The target is the periplasmic nitrate reductase chaperone NapD from Selenomonas.

Target sequence: MAIASLILQLEPGKAEQVQASLSSFSQLNIEKTTPTGELILVAEESSLTKLQQLCFDLEKIPGILGVLPSYVTTADEDDTDDSQN

Starting nanobody, numbered sequentially along its chain: DVQLVESGGGLVQPGGSLRLSCAASGRSIALEGVGWFRQAPGKAREFVVAISWTGRTKDAVSLEGRFTISRDNAKNTVYLQINSLRPEDTAVYYCASGRVSRISELSDEGAYDYWGQGTLVTVSS

In silico complex, binder last:
């Protein structure tokens, strides 16, 4: 389980278009916009790898200039000592 | 803080291939952009190739795709595969890491906070 706070840098004037595009991502919650026009999201994925793939996909959306993780927390994905199973 | 150690340099023949490693310690670089730069004797350091924290890549157009970057976050390591080596590829190769948000900034030395000490690649002429 990976939970991240993401800062999305947007093209000027694209916030509404980007937010509409984001509505298809059930793993995202839009928290706020900043005075300088960034969009703050919280994202949840099953792993860091899937979080990275999500952010890779976000970078393709027209209007998004960049995605910066402000922090990432991960649950221990291997919390079972099962080296012989 | 992050310490970066390059390895894999050495003497190679023209047309050969080489894989460089950039091993990070002290902190995970999974959320970092990592770039490779090189400096030939008497020349300014130049951008080679970089990978973002999300896995997007940017390479120097002049190198025509001969340089491929990959990352293995489980090993906290980034690799540079160099193919079709030429004498002009002779240089000290540096890896660098930083919190890089935009793909356009991956080629900017100023975007990187931590730098390795470099590994020498020599291509015989």
């Amino acid at each position: 389980m990976a939970i991240a706070s993401l800062i999305l840098q947007l093209e000027p004037g694209k916030a509404e278009q980007v937010q509409a595009s984001l509505s298809s991502f059930s793993q995202l919650n839009i928290e706020k916009t900043t005075p300088t026009g960034e969009l703050i999201l919280v994202a949840e994925e099953s792993s860091l790898t899937k979080l990275q793939q999500l952010c890779f996909d976000l970078e393709k959306i027209p209007g998004i200039l960049g995605v910066l993780p402000s922090y990432v927390t991960t649950a221990d994905e291997d919390d079972t000592d099962d080296s012989q199973n | 803080d992050v310490q970066l150690v390059e390895s894999g340099g050495g003497l190679v023949q023209p047309g050969g291939s080489l894989r460089l490693s950039c091993a990070a310690s002290g902190r995970s670089i999974a959320l970092e952009g990592v770039g490779w730069f090189r400096q030939a004797p008497g020349k300014a350091r130049e951008f080679v190739v970089a990978i973002s924290w999300t896995g997007r890549t940017k390479d120097a157009v002049s190198l025509e795709g001969r340089f491929t970057i990959s990352r293995d976050n489980a090993k906290n390591t980034v690799y540079l595969q160099i193919n079709s080596l030429r004498p002009e590829d002779t240089a000290v190769y540096y890896c660098a890491s930083g919190r890089v948000s935009r793909i356009s900034e991956l080629s900017d030395e100023g975007a990187y906070d931590y730098w390795g000490q470099g590994t020498l690649v020599t291509v015989s002429s």

Every structure and binding outcome described here is a computational prediction, and none has been measured.

Does p.Arg102Ile, in the binder's CDR3, help or hurt?

It is predicted to help. The starting nanobody cannot be placed reliably on NapD, whereas this variant docks with Ile102 against the target's Gln9. A compact, uncharged side chain may settle there more easily than a long, flexible arginine. The variant becomes the parent sequence, on which the next step builds.

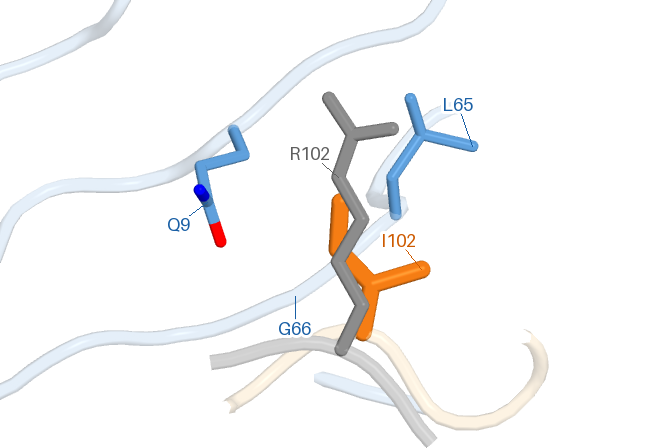
The p.Arg102Ile site, with the old side chain in gray, the new one in orange, and target residues Gln9, Leu65 and Gly66 in blue. In every panel, a dashed line is a polar contact in that particular model; a bond that most other predictions lack is treated as absent in the text.

Would p.Trp53Ile, in CDR2, be a step backward for this binder?

Yes, predicted binding worsens sharply. Trp53 lies against the target's Gln52, Cys55 and Pro69 and hydrogen-bonds to the backbone of its Val67. With isoleucine, no dependable binding arrangement emerges, probably because it offers neither the broad ring nor the ring NH of tryptophan. Trp53 stays.

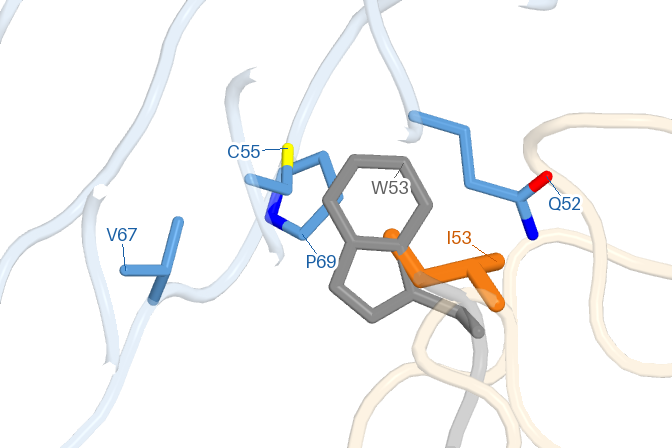
The p.Trp53Ile substitution beside target residues Gln52, Cys55, Val67 and Pro69.

Can you tell me whether the CDR3 variant p.Ser101Tyr gains or loses affinity for the target?

It gains affinity in the model. Ser101 hydrogen-bonds to the target's Gln9 and touches its Leu68, while tyrosine gives up that bond and covers both Leu68 and Pro69. The binder's Arg99 also loses a hydrogen bond to the backbone of Pro69. Laying a ring over this nonpolar patch seems to outweigh both losses, and Tyr101 joins the parent sequence.

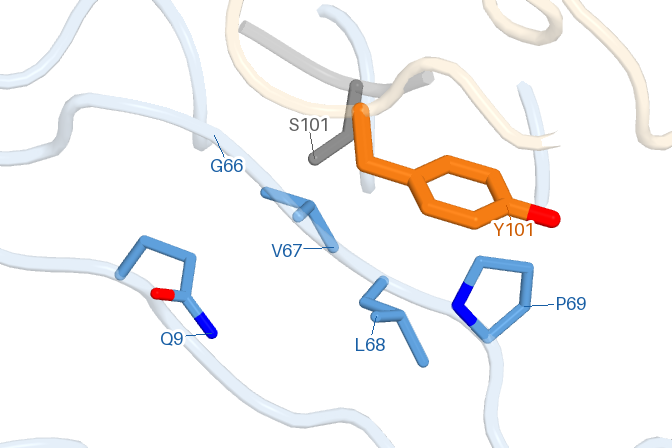
The p.Ser101Tyr substitution with target residues Gln9, Leu68 and Pro69.

Please excuse the basic question, but what does p.Ala30Thr + p.Arg99Glu + p.Ile103Leu do to affinity?

It raises predicted affinity. In CDR1, Thr30 keeps alanine's backbone hydrogen bond to the target's Gln52 and adds contact with its Leu48. In CDR3, Ile103 has no lasting contact, but Leu103 rests on the target's Glu59 and forms a hydrogen bond with its Leu65, backbone to backbone. Binder position 99 makes no consistent contact before or after. The credit cannot be divided among the three substitutions, and all are carried forward.

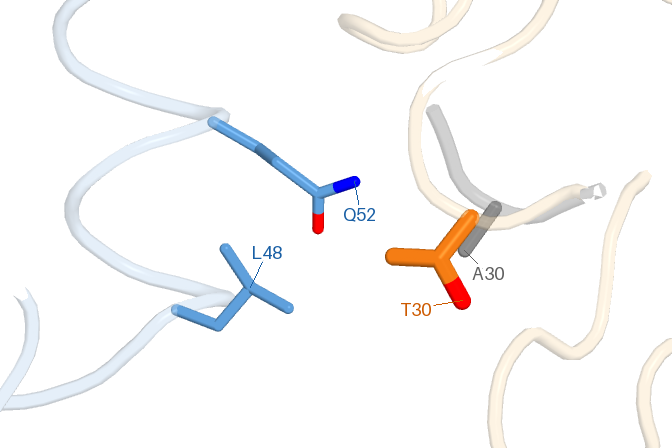
The p.Ala30Thr substitution near target residues Leu48 and Gln52.

What consequence would you predict for target engagement from p.Tyr101Leu?

Probably much weaker engagement. The CDR3 tyrosine spans the target's Leu68 and Pro69, and with leucine the model cannot settle on a complex. Hydrophobicity alone appears insufficient here, and a branched side chain may fit poorly where a flat ring fits well. The parent sequence keeps Tyr101.

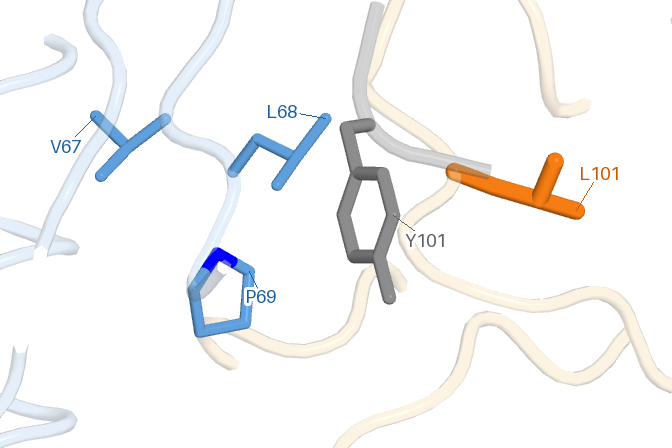
The p.Tyr101Leu variant laid onto the earlier design's pose, with target residues Val67, Leu68 and Pro69.

In which direction does p.Arg56Pro, in CDR2, shift affinity for the target?

Downward; predicted affinity drops steeply. Arg56 leans on the target's Phe56, hydrogen-bonds to that residue's backbone and forms a salt bridge with the target's Glu59. With proline, the binder shifts and this position meets the target's Leu68 instead. The binder's Leu31 trades Val72 for Leu48 and Gln52 on the target, while Trp53 gains Leu48 but loses Cys55 and its bond to Val67. Proline's constrained backbone may reshape the loop, and the substitution is dropped.

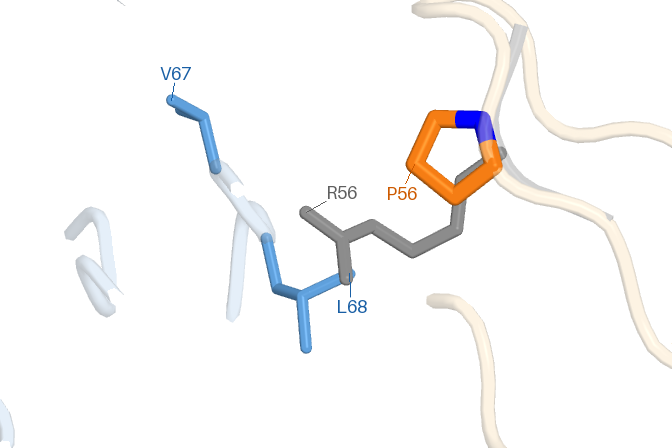
The p.Arg56Pro site, with the old binder laid onto the new pose beside target residues Val67 and Leu68.

Does p.Thr54Lys, also in CDR2, help or hurt?

It hurts badly, according to the prediction. Thr54 nestles among Cys55, Phe56 and Glu59 on a target helix and hydrogen-bonds to Glu59. Lysine might seem a natural partner for that glutamate, yet the variant has no reliable placement, perhaps because the space is too tight for so long a side chain. Thr54 remains.

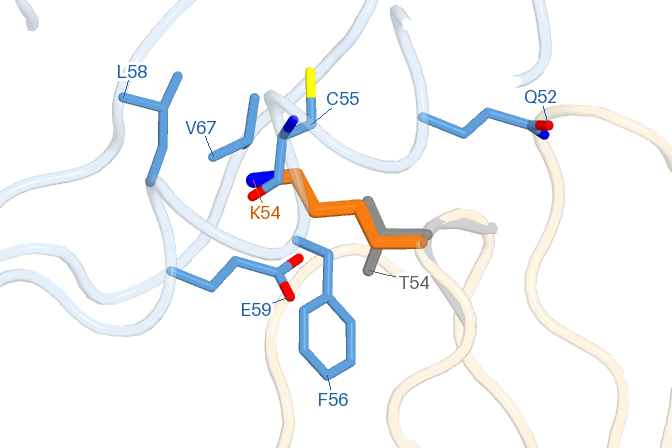
The p.Thr54Lys variant laid onto the earlier design's pose, with target residues including Cys55, Phe56 and Glu59.

Would p.Gly55Asn set this binder back?

Yes, modelled binding worsens. Glycine and asparagine both only graze the target's Phe56, so the contacts do not explain the result. The CDR2 loop may benefit from glycine's backbone freedom, and the parent sequence retains it.

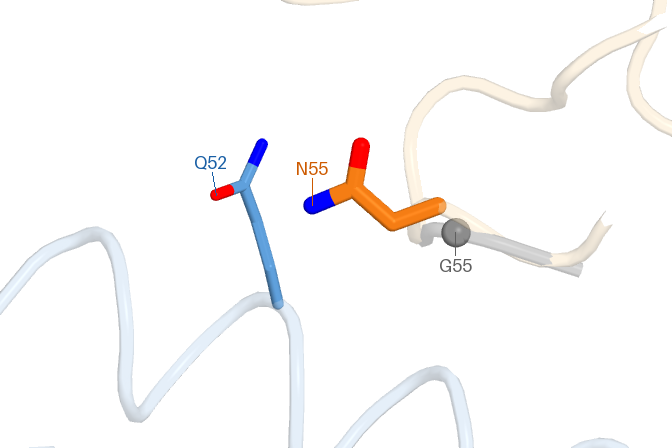
The p.Gly55Asn substitution with target residue Gln52.

Does the p.Ile102Thr variant gain or lose affinity for the target?

It is expected to lose affinity. Ile102 touches both Gln9 and Leu65 on the target's strands, while the smaller, more polar threonine reaches only Leu65. The binder's Tyr101 picks up the target's Val67, but Arg56 loses its hydrogen bond to Phe56 and its salt bridge to Glu59, and Leu103 also parts from that glutamate. Isoleucine's nonpolar bulk may help seat the wider interface, and it stays.

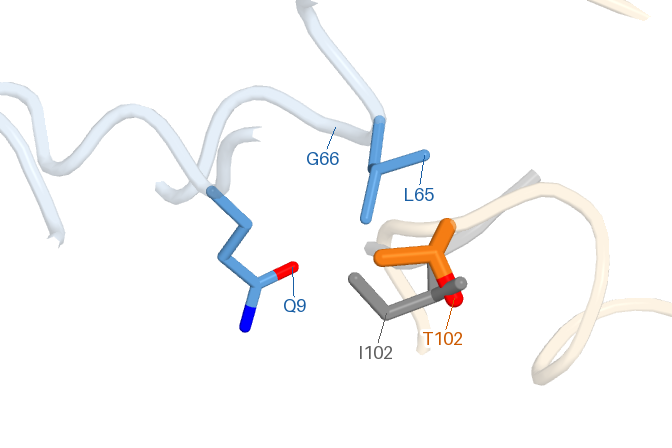
The p.Ile102Thr substitution beside target residues Gln9, Leu65 and Gly66.

Forgive a simple question, but what does p.Arg56His do to affinity?

It leaves predicted affinity about where it is. Histidine still lies against the target's Phe56, although it lacks arginine's hydrogen bond to that residue's backbone and the salt bridge to Glu59. This suggests that arginine's polar contacts bring little net benefit, as can happen when water competes for them. With no clear gain, the parent sequence is unchanged.

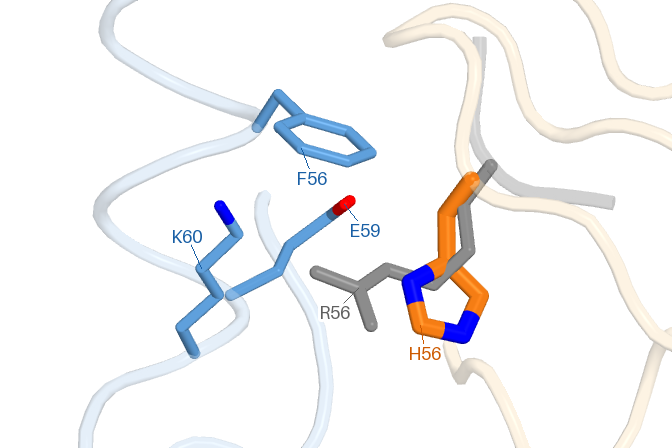
The p.Arg56His substitution with target residues Phe56, Glu59 and Lys60.

What is the predicted consequence of p.Leu31Thr, in CDR1, for target engagement?

Probably far weaker engagement. Leu31 makes a hydrophobic contact with the target's Val72, and the threonine variant yields no convincing complex. A shorter side chain bearing a hydroxyl plausibly serves that nonpolar spot poorly. Leu31 is kept.

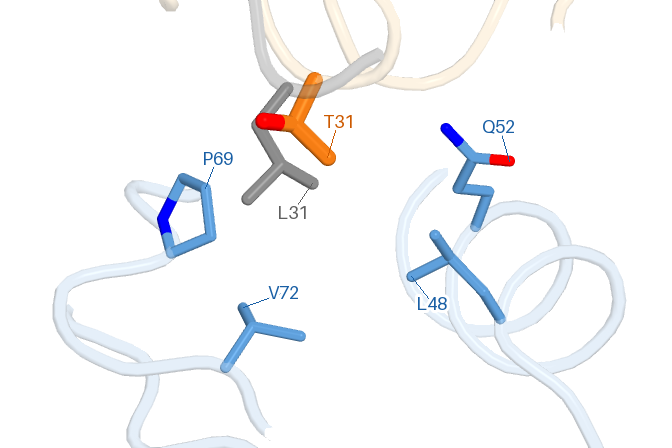
The p.Leu31Thr variant laid onto the earlier design's pose, with target residues Leu48, Gln52, Pro69 and Val72.

Which way does p.Leu31Tyr + p.Thr54Lys + p.Tyr101Met move affinity?

Downward; computed affinity falls a long way. This step alters all three loops, replacing the residues that meet the target's Val72, its helix around Phe56, and its Leu68 and Pro69. No trustworthy docking remains. Lys54 is very damaging alone and could account for the result, so the other two substitutions cannot be judged separately. None is adopted.

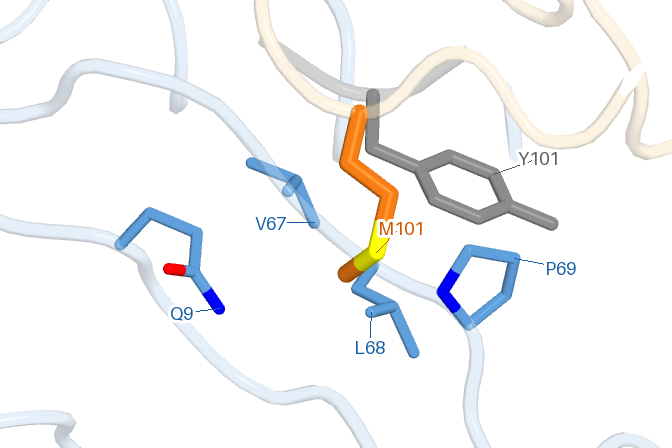
The p.Tyr101Met site, with the variant laid onto the earlier design's pose near target residues Gln9, Val67, Leu68 and Pro69.

Does p.Tyr101Phe help or hurt?

It hurts in the model. Phenylalanine covers the target's Leu68 and Pro69 as tyrosine does, but the binder's Arg56 loses its hydrogen bond to the backbone of the target's Phe56. The setback is milder than with leucine, which supports a role for the aromatic ring. The hydroxyl seems useful too, although no direct contact shows why. Tyr101 stays.

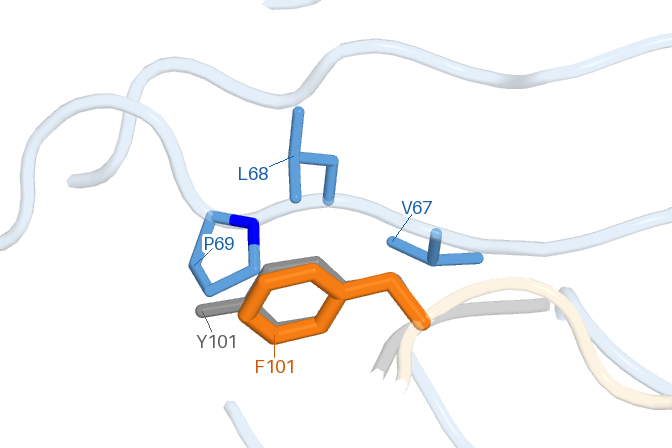
The p.Tyr101Phe substitution beside target residues Val67, Leu68 and Pro69.

Would p.Thr54Asn be a step backward?

Yes, predicted binding is far worse. Asparagine can form hydrogen bonds, yet threonine's fit against the target's Cys55, Phe56 and Glu59 gives way to an uncertain placement of the whole binder. Polarity is apparently not enough, and threonine's compact pairing of a methyl and a hydroxyl may be what suits this helix. The substitution is discarded.

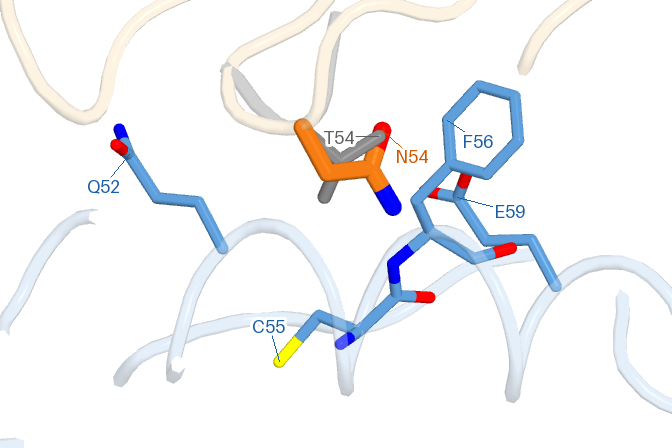
The p.Thr54Asn substitution with target residues Gln52, Cys55, Phe56 and Glu59.

Tell me, does the p.Thr54Phe variant gain or lose affinity?

It loses a great deal of predicted affinity, and no well-defined complex emerges. Phenylalanine cannot reproduce threonine's hydrogen bond to the target's Glu59, and its ring probably crowds the neighboring Cys55 and Phe56. Like lysine and asparagine, it is larger than threonine, which points to limited room. Thr54 is retained.

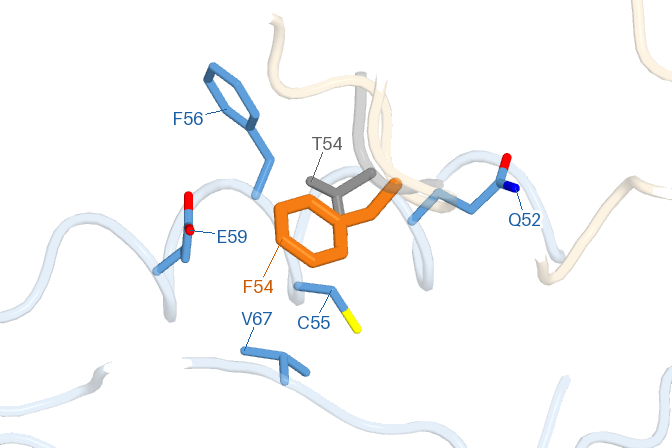
The p.Thr54Phe substitution among target residues Gln52, Cys55, Phe56, Glu59 and Val67.

If I may ask, what does p.Thr54Ala + p.Tyr101Thr + p.Ile102Met do to affinity?

It greatly reduces modelled affinity, leaving the binder's position in doubt. Alanine removes the hydroxyl that bonds to the target's Glu59, threonine removes the ring over its Leu68 and Pro69, and methionine puts a flexible chain where isoleucine meets its Gln9 and Leu65. Any of these could contribute, and this step does not separate them. The parent sequence stands.

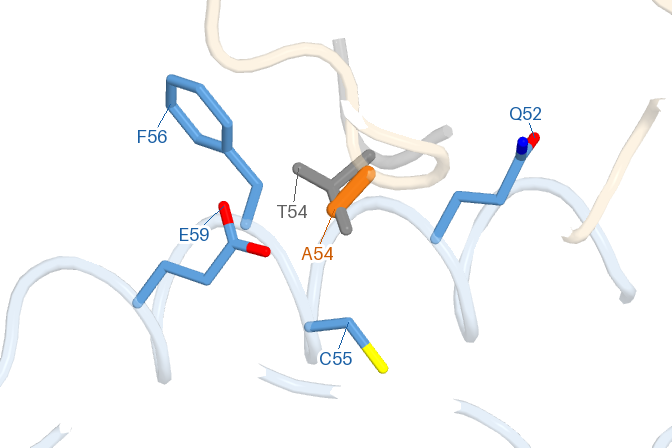
The p.Thr54Ala substitution with target residues Gln52, Cys55, Phe56 and Glu59.

What would you predict for target engagement after p.Ser52Asp, in CDR2?

Probably much weaker engagement. The binder's Ser52 only brushes the target's Glu59, but with aspartate the model finds no secure arrangement. Repulsion between two nearby carboxylates is a reasonable explanation, so even a marginal contact may restrict the choice of side chain. Ser52 stays.

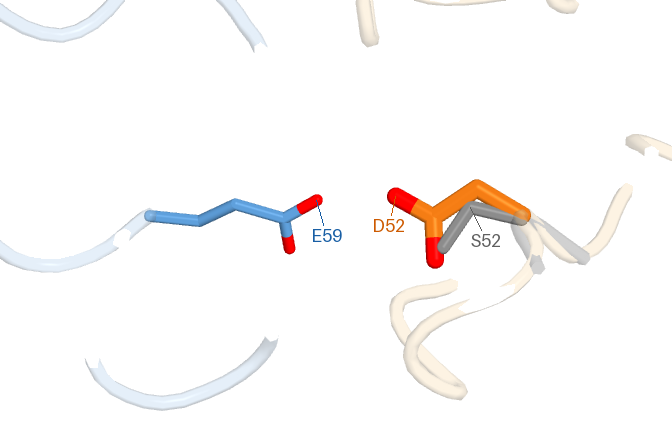
The p.Ser52Asp variant laid onto the earlier design's pose, beside target residue Glu59.

In which direction would p.Arg56Ser shift affinity?

Upward; affinity is predicted to rise. Serine keeps contact with the target's Phe56, gives up the bond to its backbone, and replaces the salt bridge to Glu59 with a hydrogen bond. A short side chain may engage that glutamate at less cost in lost motion than arginine, whereas histidine, which brings no gain, makes no such bond. Ser56 enters the parent sequence.

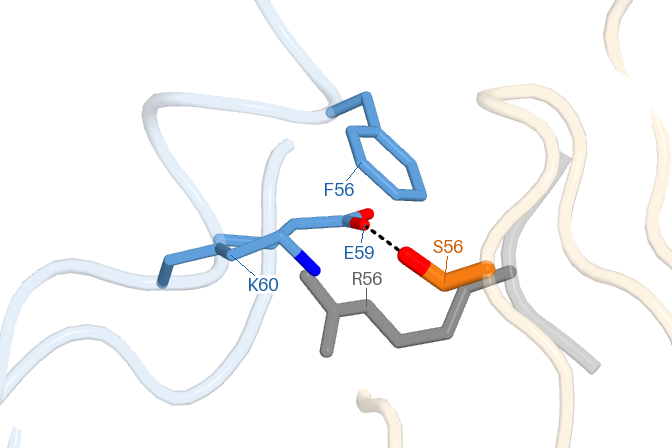
The p.Arg56Ser substitution with target residues Phe56, Glu59 and Lys60.

Does p.Gly55Arg + p.Ser56Gly + p.Leu103Tyr help or hurt?

It is predicted to hurt severely, and the variant cannot be docked with confidence. Arginine adds bulk where Gly55 skims the target's Phe56, glycine removes the serine side chain beside the target's Phe56 and Glu59, and tyrosine enlarges the CDR3 residue that meets its Glu59 and Leu65. Their individual effects are unresolved, and none is carried forward.

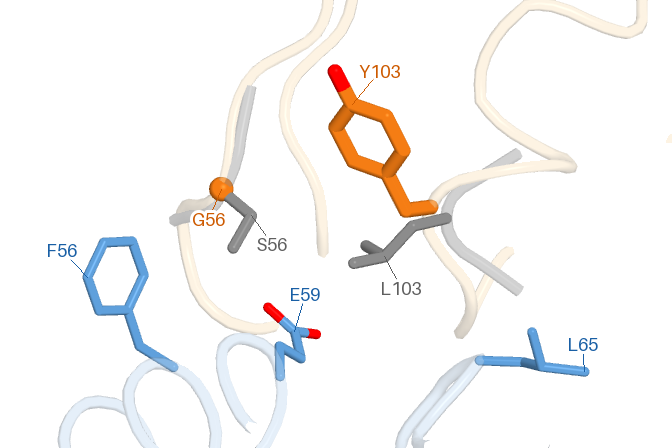
The p.Ser56Gly + p.Leu103Tyr sites, with the variant laid onto the earlier design's pose near target residues Phe56, Glu59 and Leu65.

Which design comes out best overall?

It is the one carrying p.Ala30Thr + p.Arg56Ser + p.Arg99Glu + p.Ser101Tyr + p.Arg102Ile + p.Ile103Leu. Its predicted binding is far better than that of the starting nanobody, although confidence in its modelled interface is only moderate.

Its sequence is: DVQLVESGGGLVQPGGSLRLSCAASGRSITLEGVGWFRQAPGKAREFVVAISWTGSTKDAVSLEGRFTISRDNAKNTVYLQINSLRPEDTAVYYCASGEVYILSELSDEGAYDYWGQGTLVTVSS

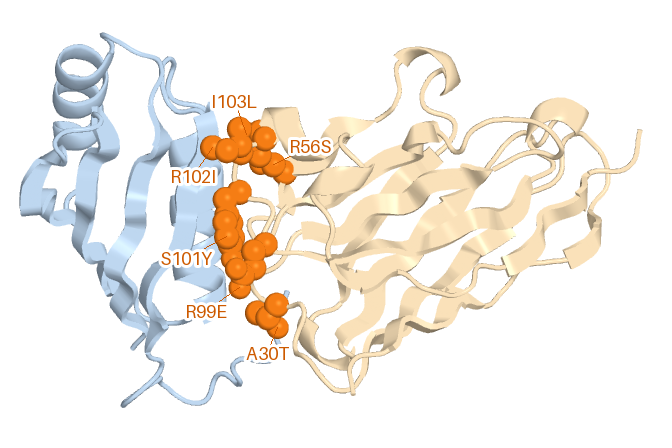
The whole final complex, with the target in pale blue, the binder in pale orange, and side chains that differ from the start as orange spheres.

What does this target want from a binder?

The predictions favor a CDR2 that fits closely against the target helix bearing Gln52, Cys55, Phe56 and Glu59. That means tryptophan at binder position 53, which also reaches the target's Pro69 and Val67 backbone, with threonine at 54 and serine at 56 as small hydrogen-bonding partners for Glu59.

In CDR3, they favor tyrosine at 101 over the target's Leu68 and Pro69, and isoleucine at 102 against its Gln9 and Leu65. In CDR1, they favor leucine at 31 on the target's Val72. The binder's Thr30 and Leu103 make backbone hydrogen bonds to the target's Gln52 and Leu65, respectively, though their benefit is seen only together with Glu99.

The predictions argue against larger residues at binder position 54, a negative charge at 52, asparagine at 55 and proline at 56. They also disfavor swapping the rings at 53 and 101 for branched aliphatic side chains, or the nonpolar residues at 31 and 102 for threonine.